# Mutating a minibinder against a Nocardia SnoaL-like protein

The target was a SnoaL-like domain-containing protein from Nocardia.

Target sequence: MTIPSNFQSNAELDDVELRRQIDKLVEALRAKDLEGVQRQYTTDVVSFDVEPPLQHVGIAAKLENWATVFLLFETVDYEIRDLTFTVGGDVAFGHAFARLHGTLKNGATTTGMWVRATFGMRKIDHTWLIAHDQVSVPFEFHSGKGVVDLEP

Starting binder sequence: DLPKGNIGFLMPLVKHSMKATRARIRYLEENPGEAPDPAAAAREVVELKENLVRLRETYDYLDRRARELQ

Folding the sequences together gives this model.
């Protein structure tokens, strides 16, 4: 009998699975697949977006936002950089930079915009799901403006 | 008819794209002697101006939707 040549801690296995779940979200966004997007979230997800309102509660609001994006965009590209997770049992939190860009159905080309992303994850029935997310840009106090041209 | 969902960061994304497009147009028009291929630069300016019109139309649509959703 041979002993397995590798094994991973629970935290390392969870980190791999969390990254896979984010990859599935990105794939769904690039495919403009609303059902694929829905599968990555809890039904009661709470989201904070760049613009008002103060919050969005529930997966239905999240799907309506992405449906608007998918209707306006011919191609969607979505990029995640510097994704990091901290895992504790059946909860985890993570952060990254995210960029949405693409071409619009009216023929326009966007340059994209980087945002800071924070994820609150829960493990439910052996699956890591997004229970909270936030995207933001820095606010420049003296100008009263969000800063939308920074890059990671 | 478009979905009734929120528009997320679409408005700032489109506005940023417009700003970047205007900046590129300005650079090309103000620095004609720096273009290695002036005819290609002129074609790029035409294309950028067309892109800016479409981005502006998109932004105006999103702005109306944002006001309607409030």

All structures and binding outcomes described here came from computation, and none was measured.

Design 1. When Asp1→Ser, Lys4→Gly and Ala20→Gln were introduced together into the starting binder, predicted binding improved. Near the binder's N-terminus, Asp1 had only grazed the target's Leu71, and Ser1 made no lasting contact. Lys4 had brushed the target's Glu64, whereas Gly4 formed a backbone hydrogen bond to its His56. In the binder's first helix, the longer Gln20 packed against the target's Thr111, which alanine had scarcely reached. Either new contact could have helped, but no mutation was tested alone. All three were carried forward in the running best.

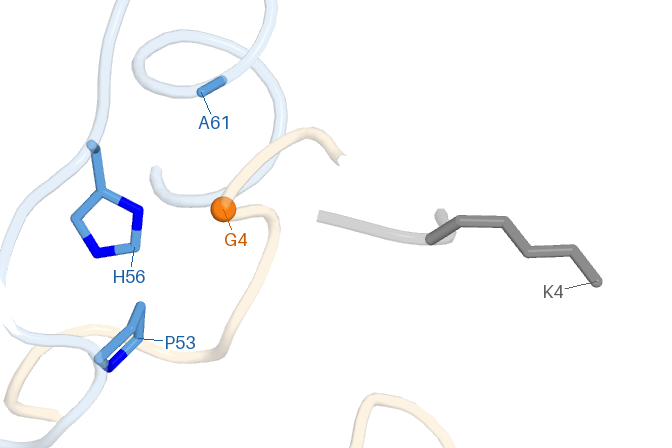
Lys4→Gly near the target's Pro53, His56 and Ala61, with the old binder laid onto the new pose, the old side chain in gray, the new in orange and target residues in blue. Each close-up shows one of several predicted models, with close polar atoms joined by dashes; only those that persist from model to model count as bonds in the text.

Design 2. The Ser17→Gln variant's predicted affinity for the target decreased. Ser17, in the first helix, packed against the target's Thr110 and hydrogen-bonded to both the backbone and side chain of its Thr111. Glutamine kept these interactions, so the local contacts did not explain the decline. Elsewhere, binder Asn51 lost its packing on the target's Ala108, perhaps because the longer side chain nudged this target loop. Serine was retained.

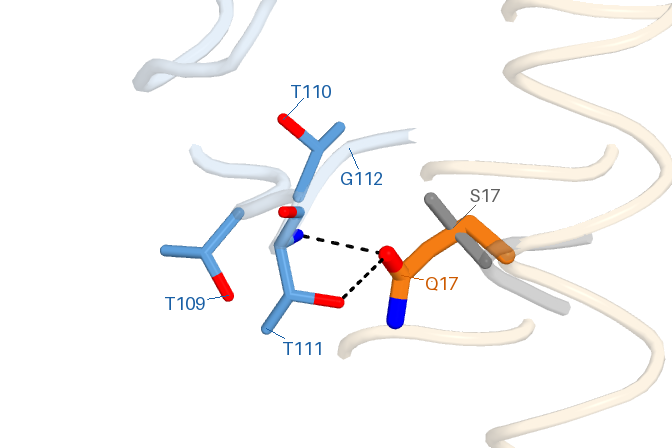
Ser17→Gln beside the target's Thr109, Thr110, Thr111 and Gly112.

Design 3. On this prediction, Leu62→Phe would make binding weaker. Both side chains packed from the binder's second helix onto the target's Leu72, so the ring found no new partner. Meanwhile, neighboring binder Tyr61 lost its own contact with Leu72, and binder Asn51 came away from the target's Ala108. The bulkier ring may have disturbed how the helix lay against the target. Leucine stayed.

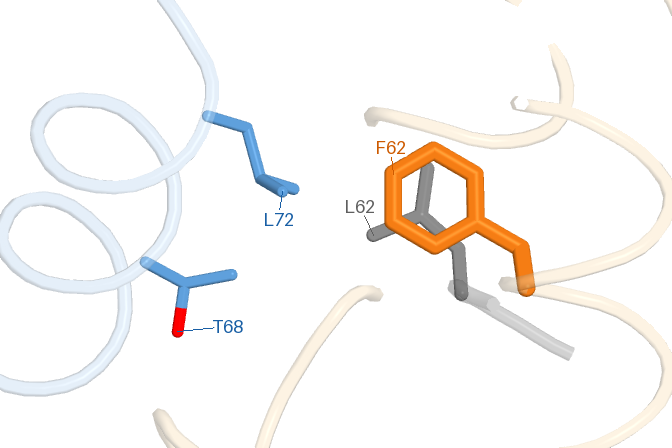
Leu62→Phe with the target's Thr68 and Leu72.

Design 4. When Leu55→Met was introduced into the running best, modelled binding was weakened. Leu55, in the second helix, rested on the target's Ala108, while methionine only skimmed Ala108 and Thr109. Both residues are hydrophobic, which suggested that shape mattered: branched leucine probably fitted this loop better than a flexible, unbranched chain. The mutation was dropped.

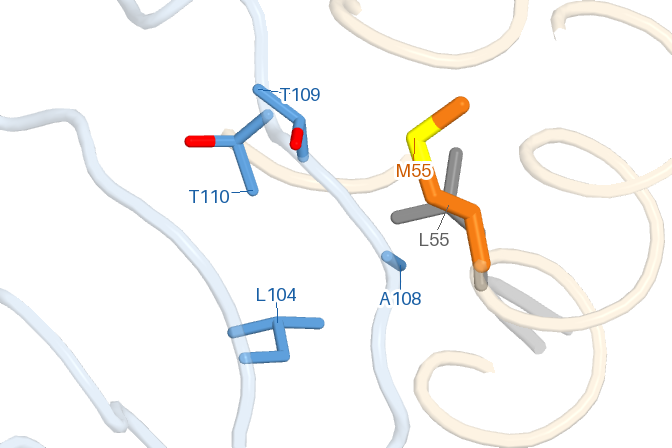
Leu55→Met near the target's Leu104, Ala108, Thr109 and Thr110.

Design 5. For the variant combining Gly4→Asp, Ser17→Thr and Arg54→Ile, predicted affinity fell sharply. Gly4 had hydrogen-bonded to the target's His56, and Ser17 to its Thr111. Arg54, in the second helix, had hydrogen-bonded to the target's Asn106 and lain along Asn106, Gly107 and Ala108. The variant could not be placed reliably on the target, so its new contacts were unknown. With separate attachment points altered at once, no single mutation could be blamed, and none was kept.

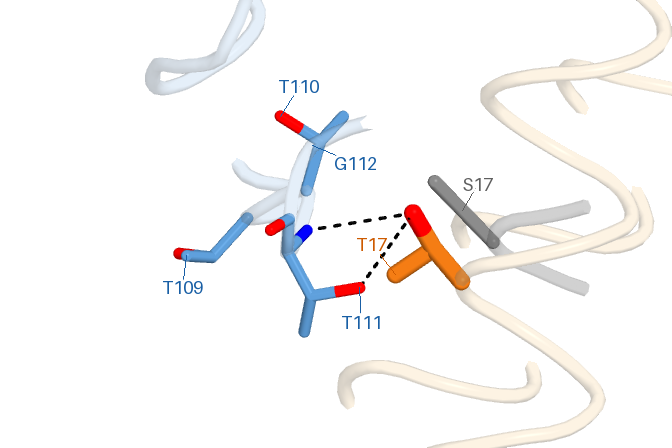
Ser17→Thr with the target's Thr109, Thr110, Thr111 and Gly112.

Design 6. Together, Ile7→Val, Leu10→Ser and Leu55→Phe were predicted to make binding much weaker. In the first helix, Val7 packed on the target's Trp66, where Ile7 had made only glancing contacts nearby. Leu10 had covered the target's Thr68, Val69 and Phe73, but small, polar serine hardly reached Val69. Phe55 spread beyond the target's Ala108 to Leu104, Thr109 and Thr110, while binder Asn51 lost its hydrogen bond to the Thr109 backbone. Lost hydrophobic packing at position 10 and crowding at 55 were both plausible causes. The set was discarded.

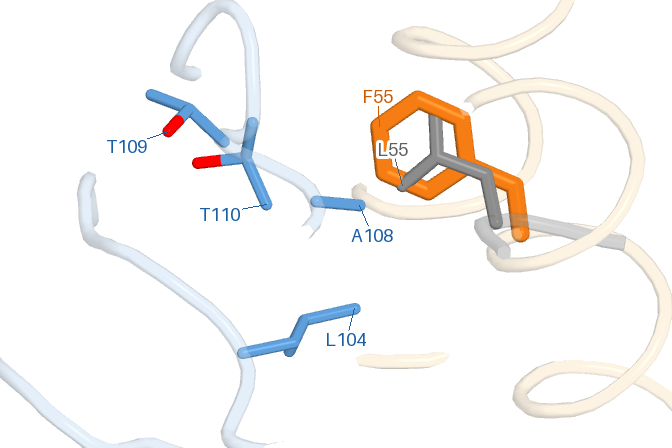
Leu55→Phe among the target's Leu104, Ala108, Thr109 and Thr110.

Design 7. When Met11→Glu was introduced, predicted binding was left essentially unchanged. Met11, in the first helix, made only slight contact with the target's Glu51, and glutamate put a like charge close to that residue. Repulsion might have been expected, but a side chain at the rim of an interface can often turn toward water. The running best kept methionine.

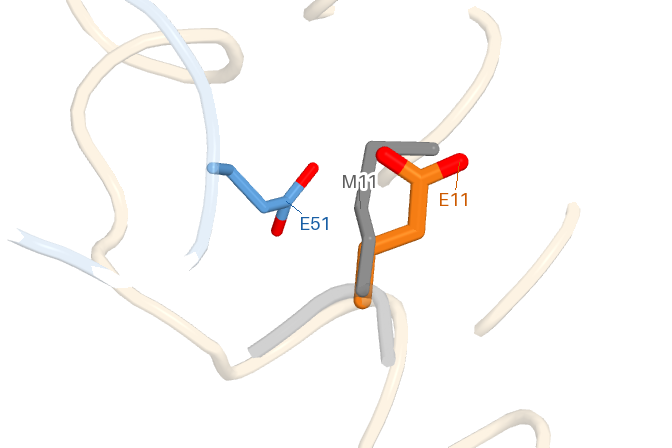
Met11→Glu near the target's Glu51.

Design 8. The Phe9→Trp variant's computed affinity was maintained. Phe9 reached from the first helix into a hydrophobic pocket lined by the target's Val50, Leu100, Met113 and Val135. Tryptophan kept Val50 and Leu100, and exchanged the others for Tyr78, Ala98, Arg99 and Val115. Binder Leu62 also lost contact with the target's Leu72. The pocket apparently accepted a larger aromatic ring without net benefit, and phenylalanine remained.

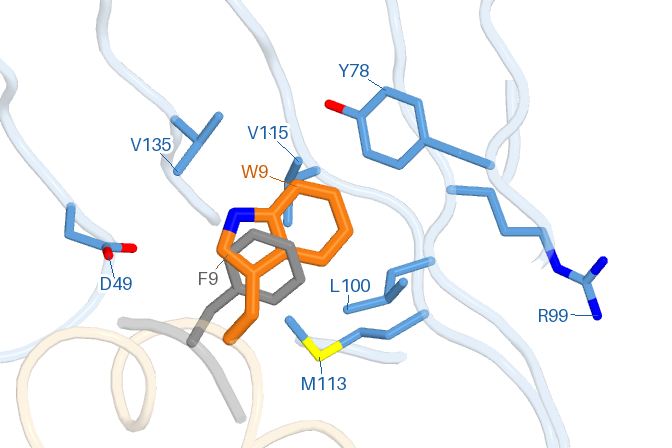
Phe9→Trp amid the target's Asp49, Tyr78, Arg99, Leu100, Met113, Val115 and Val135.

Design 9. On this prediction, Thr58→Lys would make binding far weaker. Thr58, in the second helix, packed on the target's Leu104 and hydrogen-bonded to its Asn106. Lysine touched both but lost the hydrogen bond, and binder Phe9, Leu13 and Asn51 each gave up some packing. Threonine offers a methyl group and a hydroxyl close to the backbone, which probably suited this mixed surface better than a long, charged chain. It was retained.

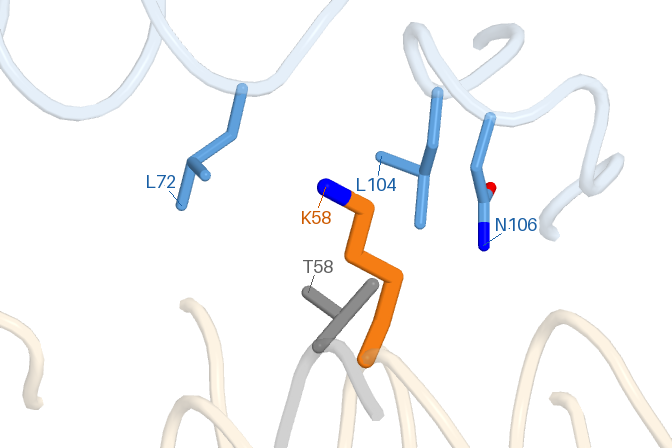
Thr58→Lys with the target's Leu72, Leu104 and Asn106.

Design 10. When Leu13→Arg, His16→Tyr and Gln20→Ser were introduced along the first helix, modelled binding was greatly weakened. Leu13 had packed on the target's Leu100, Thr110 and Met113, of which arginine kept only Leu100. Tyr16 preserved histidine's contacts and added the target's Gly112, while Ser20 replaced packing on its Thr111 with a hydrogen bond. Binder Phe9 also slipped away from the target's Val50, Met113 and Val135. A charge beside the hydrophobic pocket was a likely culprit, though it was not isolated. None of these mutations was carried forward.

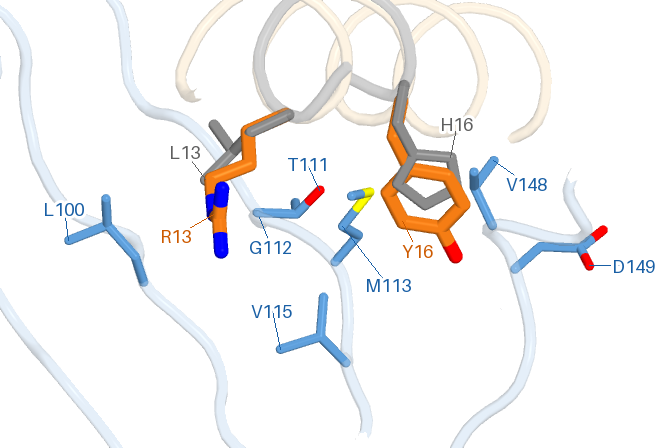
His16→Tyr and Leu13→Arg near the target's Leu100, Gly112, Met113, Val148 and Asp149.

Design 11. The Phe9→Lys variant's predicted affinity decreased. Lysine formed a salt bridge with the target's Asp49 but gave up the ring's packing on Val50, Leu100, Met113 and Val135. Binder Leu13 lost the target's Met113 as well. The charge pair apparently did not make up for leaving the pocket unfilled, so Phe9 stayed.

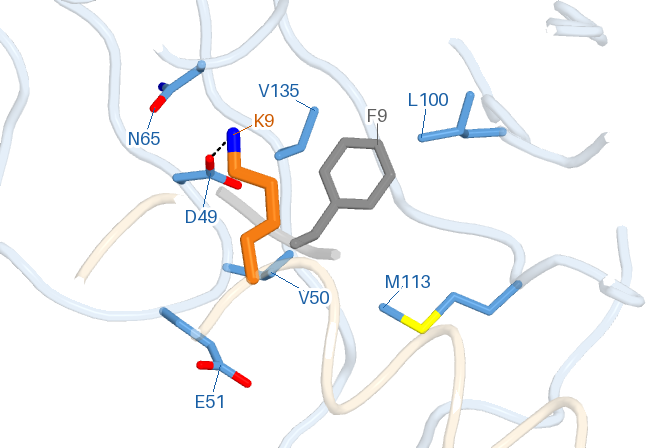
Phe9→Lys with the target's Asp49, Val50, Leu100, Met113 and Val135.

Design 12. According to the prediction, Pro12→Ala would make binding stronger. Pro12 had packed on the target's Glu51 and Met113, whereas alanine only brushed Met113. The gains lay elsewhere: binder Leu2 met the target's Thr68, binder Pro3 met its Glu64, and the backbone of binder Gly8 hydrogen-bonded to its Glu51. Binder Phe9 and Leu10 lost some packing. Proline lacks the backbone NH that helices use for hydrogen bonding, so replacing it may have let the first helix and the preceding loop settle better. This design became the running best.

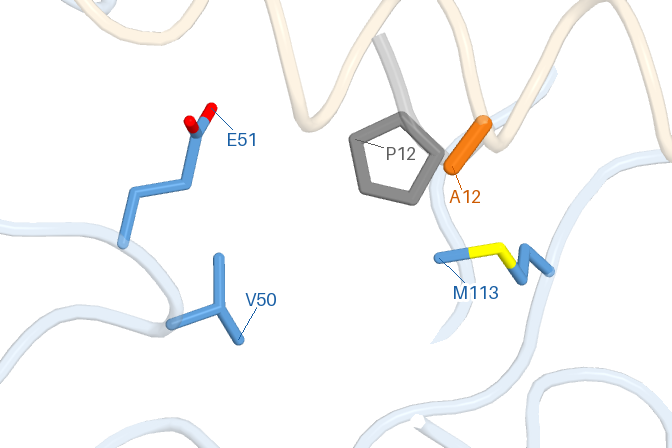
Pro12→Ala beside the target's Val50, Glu51 and Met113.

Design 13. When Phe9→Leu was introduced into the running best, predicted binding was severely weakened. Phe9 had by now been packing on the target's Val50, Glu51, Met113 and Val115, with a backbone hydrogen bond to Glu51. Leucine held only Val50, and binder Gly8 also lost its bond to Glu51. Since tryptophan had been tolerated and lysine had not, the pocket seemed to need a large aromatic ring, with hydrophobicity alone being insufficient. The mutation was dropped.

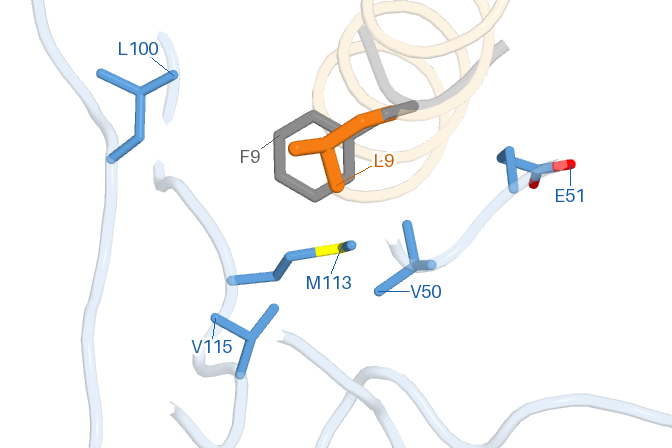
Phe9→Leu with the target's Val50, Glu51, Leu100, Met113 and Val115.

Design 14. The Asn6→Trp variant's computed affinity for the target increased. Asn6, in the loop before the first helix, had hydrogen-bonded to the target's Asp49 and packed on its Asn65. Tryptophan still bonded to Asp49, packed against Asp49, Glu51, Asn65, Trp66 and Val69, and added a backbone hydrogen bond to Asn65. An indole ring combines an NH donor with a broad nonpolar face, so it probably filled spare room without sacrificing the polar interaction. Trp6 joined the running best.

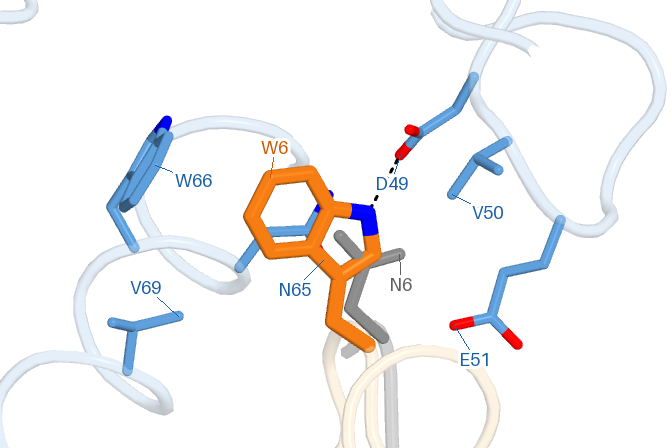
Asn6→Trp among the target's Asp49, Val50, Glu51, Asn65, Trp66 and Val69.

Design 15. On this prediction, His16→Leu would make binding no different. From the first helix, both side chains packed on the target's Met113, Val148 and Asp149, and the variant added a hydrogen bond between binder Gln20 and the target's Thr111. Position 16 seemed to contribute by covering surface, with little need for histidine's polar ring. Histidine was left in place.

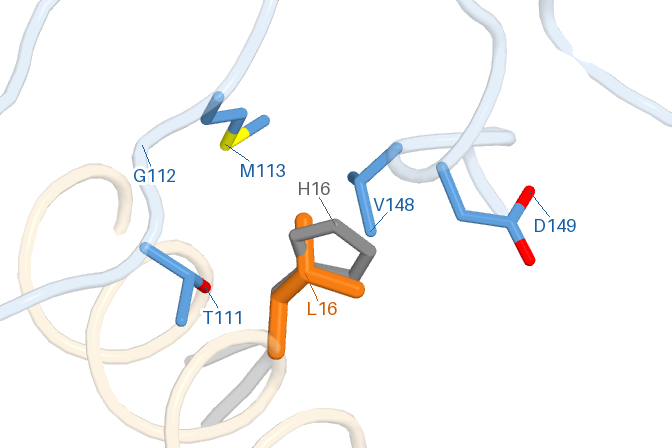
His16→Leu near the target's Met113, Val148 and Asp149.

Design 16. When Ser17→Asp, Asn51→Leu and Glu57→Trp were introduced together, predicted binding was much weakened. Asp17 still hydrogen-bonded to the target's Thr111 but lost that residue's backbone and the packing on Thr110. In the second helix, Asn51 had packed on the target's Ala108 and Thr109 and bonded to the Thr109 backbone. Leucine, whose side chain cannot hydrogen-bond, held no stable contact. Trp57 packed on the target's Asn106, which glutamate had only grazed. The whole binder shifted, with its Leu2 and Pro3 losing contacts. A looser polar grip on the target loop may have been responsible, but the effects could not be separated. The set was discarded.

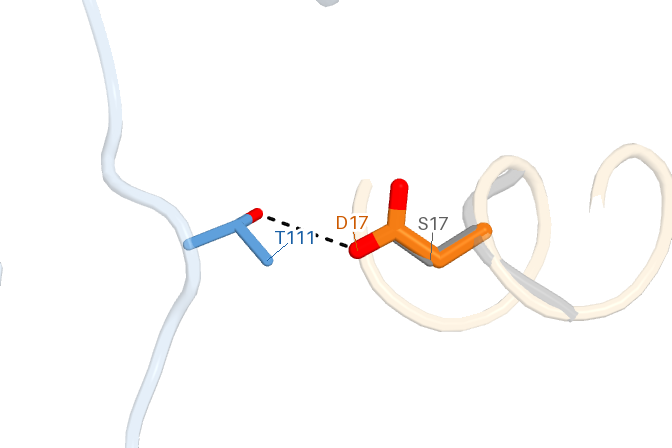
Ser17→Asp beside the target's Thr111, with the old binder laid onto the new pose.

Design 17. The Leu55→Arg variant's predicted affinity dropped steeply. Leucine had packed on the target's Ala108, and with arginine no dependable binding arrangement emerged. Alongside the methionine result, this suggested a preference for a compact, branched hydrophobic residue that a long, charged chain could not satisfy. Leucine was retained.

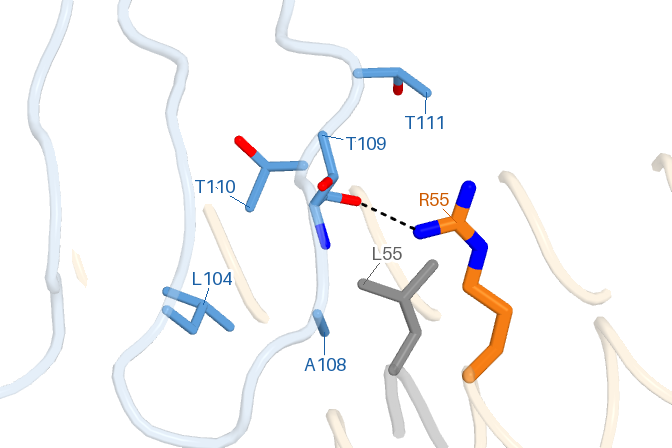
Leu55→Arg with the target's Leu104, Ala108, Thr109, Thr110 and Thr111.

The best design overall was design 14, carrying Asp1→Ser, Lys4→Gly, Asn6→Trp, Pro12→Ala and Ala20→Gln. It was predicted to bind far better than the starting binder, and its interface was modelled with confidence.

Final binder sequence: SLPGGWIGFLMALVKHSMKQTRARIRYLEENPGEAPDPAAAAREVVELKENLVRLRETYDYLDRRARELQ

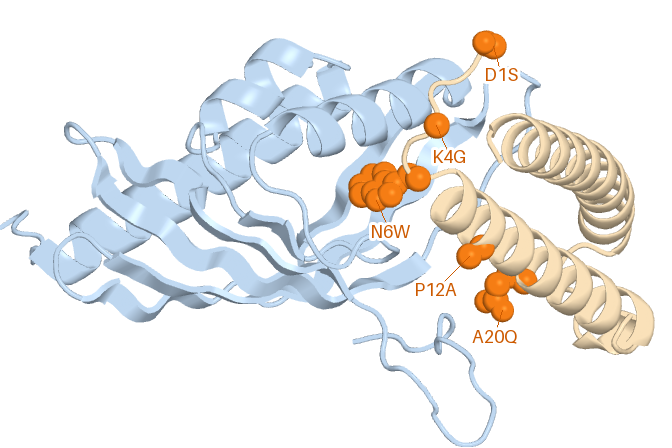
The whole final complex, with the target in pale blue, the binder in pale orange and side chains that differ from the start as orange spheres.

The predictions favored aromatic anchors at binder positions 6 and 9: tryptophan between the target's Asp49 and its Asn65–Val69 stretch, and phenylalanine or tryptophan in the pocket by its Val50 and Val115. Binder Leu10 and Leu13 supplied the surrounding hydrophobic packing, though both were changed only in combinations. Position 12 did better with alanine than proline, while position 11 tolerated glutamate and position 16 leucine.

Along the target's Leu104–Thr111 loop, the predictions favored close-fitting side chains: small, polar Ser17, branched Leu55, and Thr58 with its hydrogen bond. Binder Asn51 and Arg54 also hydrogen-bonded to this loop, although their individual worth was not isolated. The changes to avoid, on these predictions, were leucine or lysine at binder position 9, longer or charged side chains at 17, 55 and 58, and phenylalanine in place of Leu62.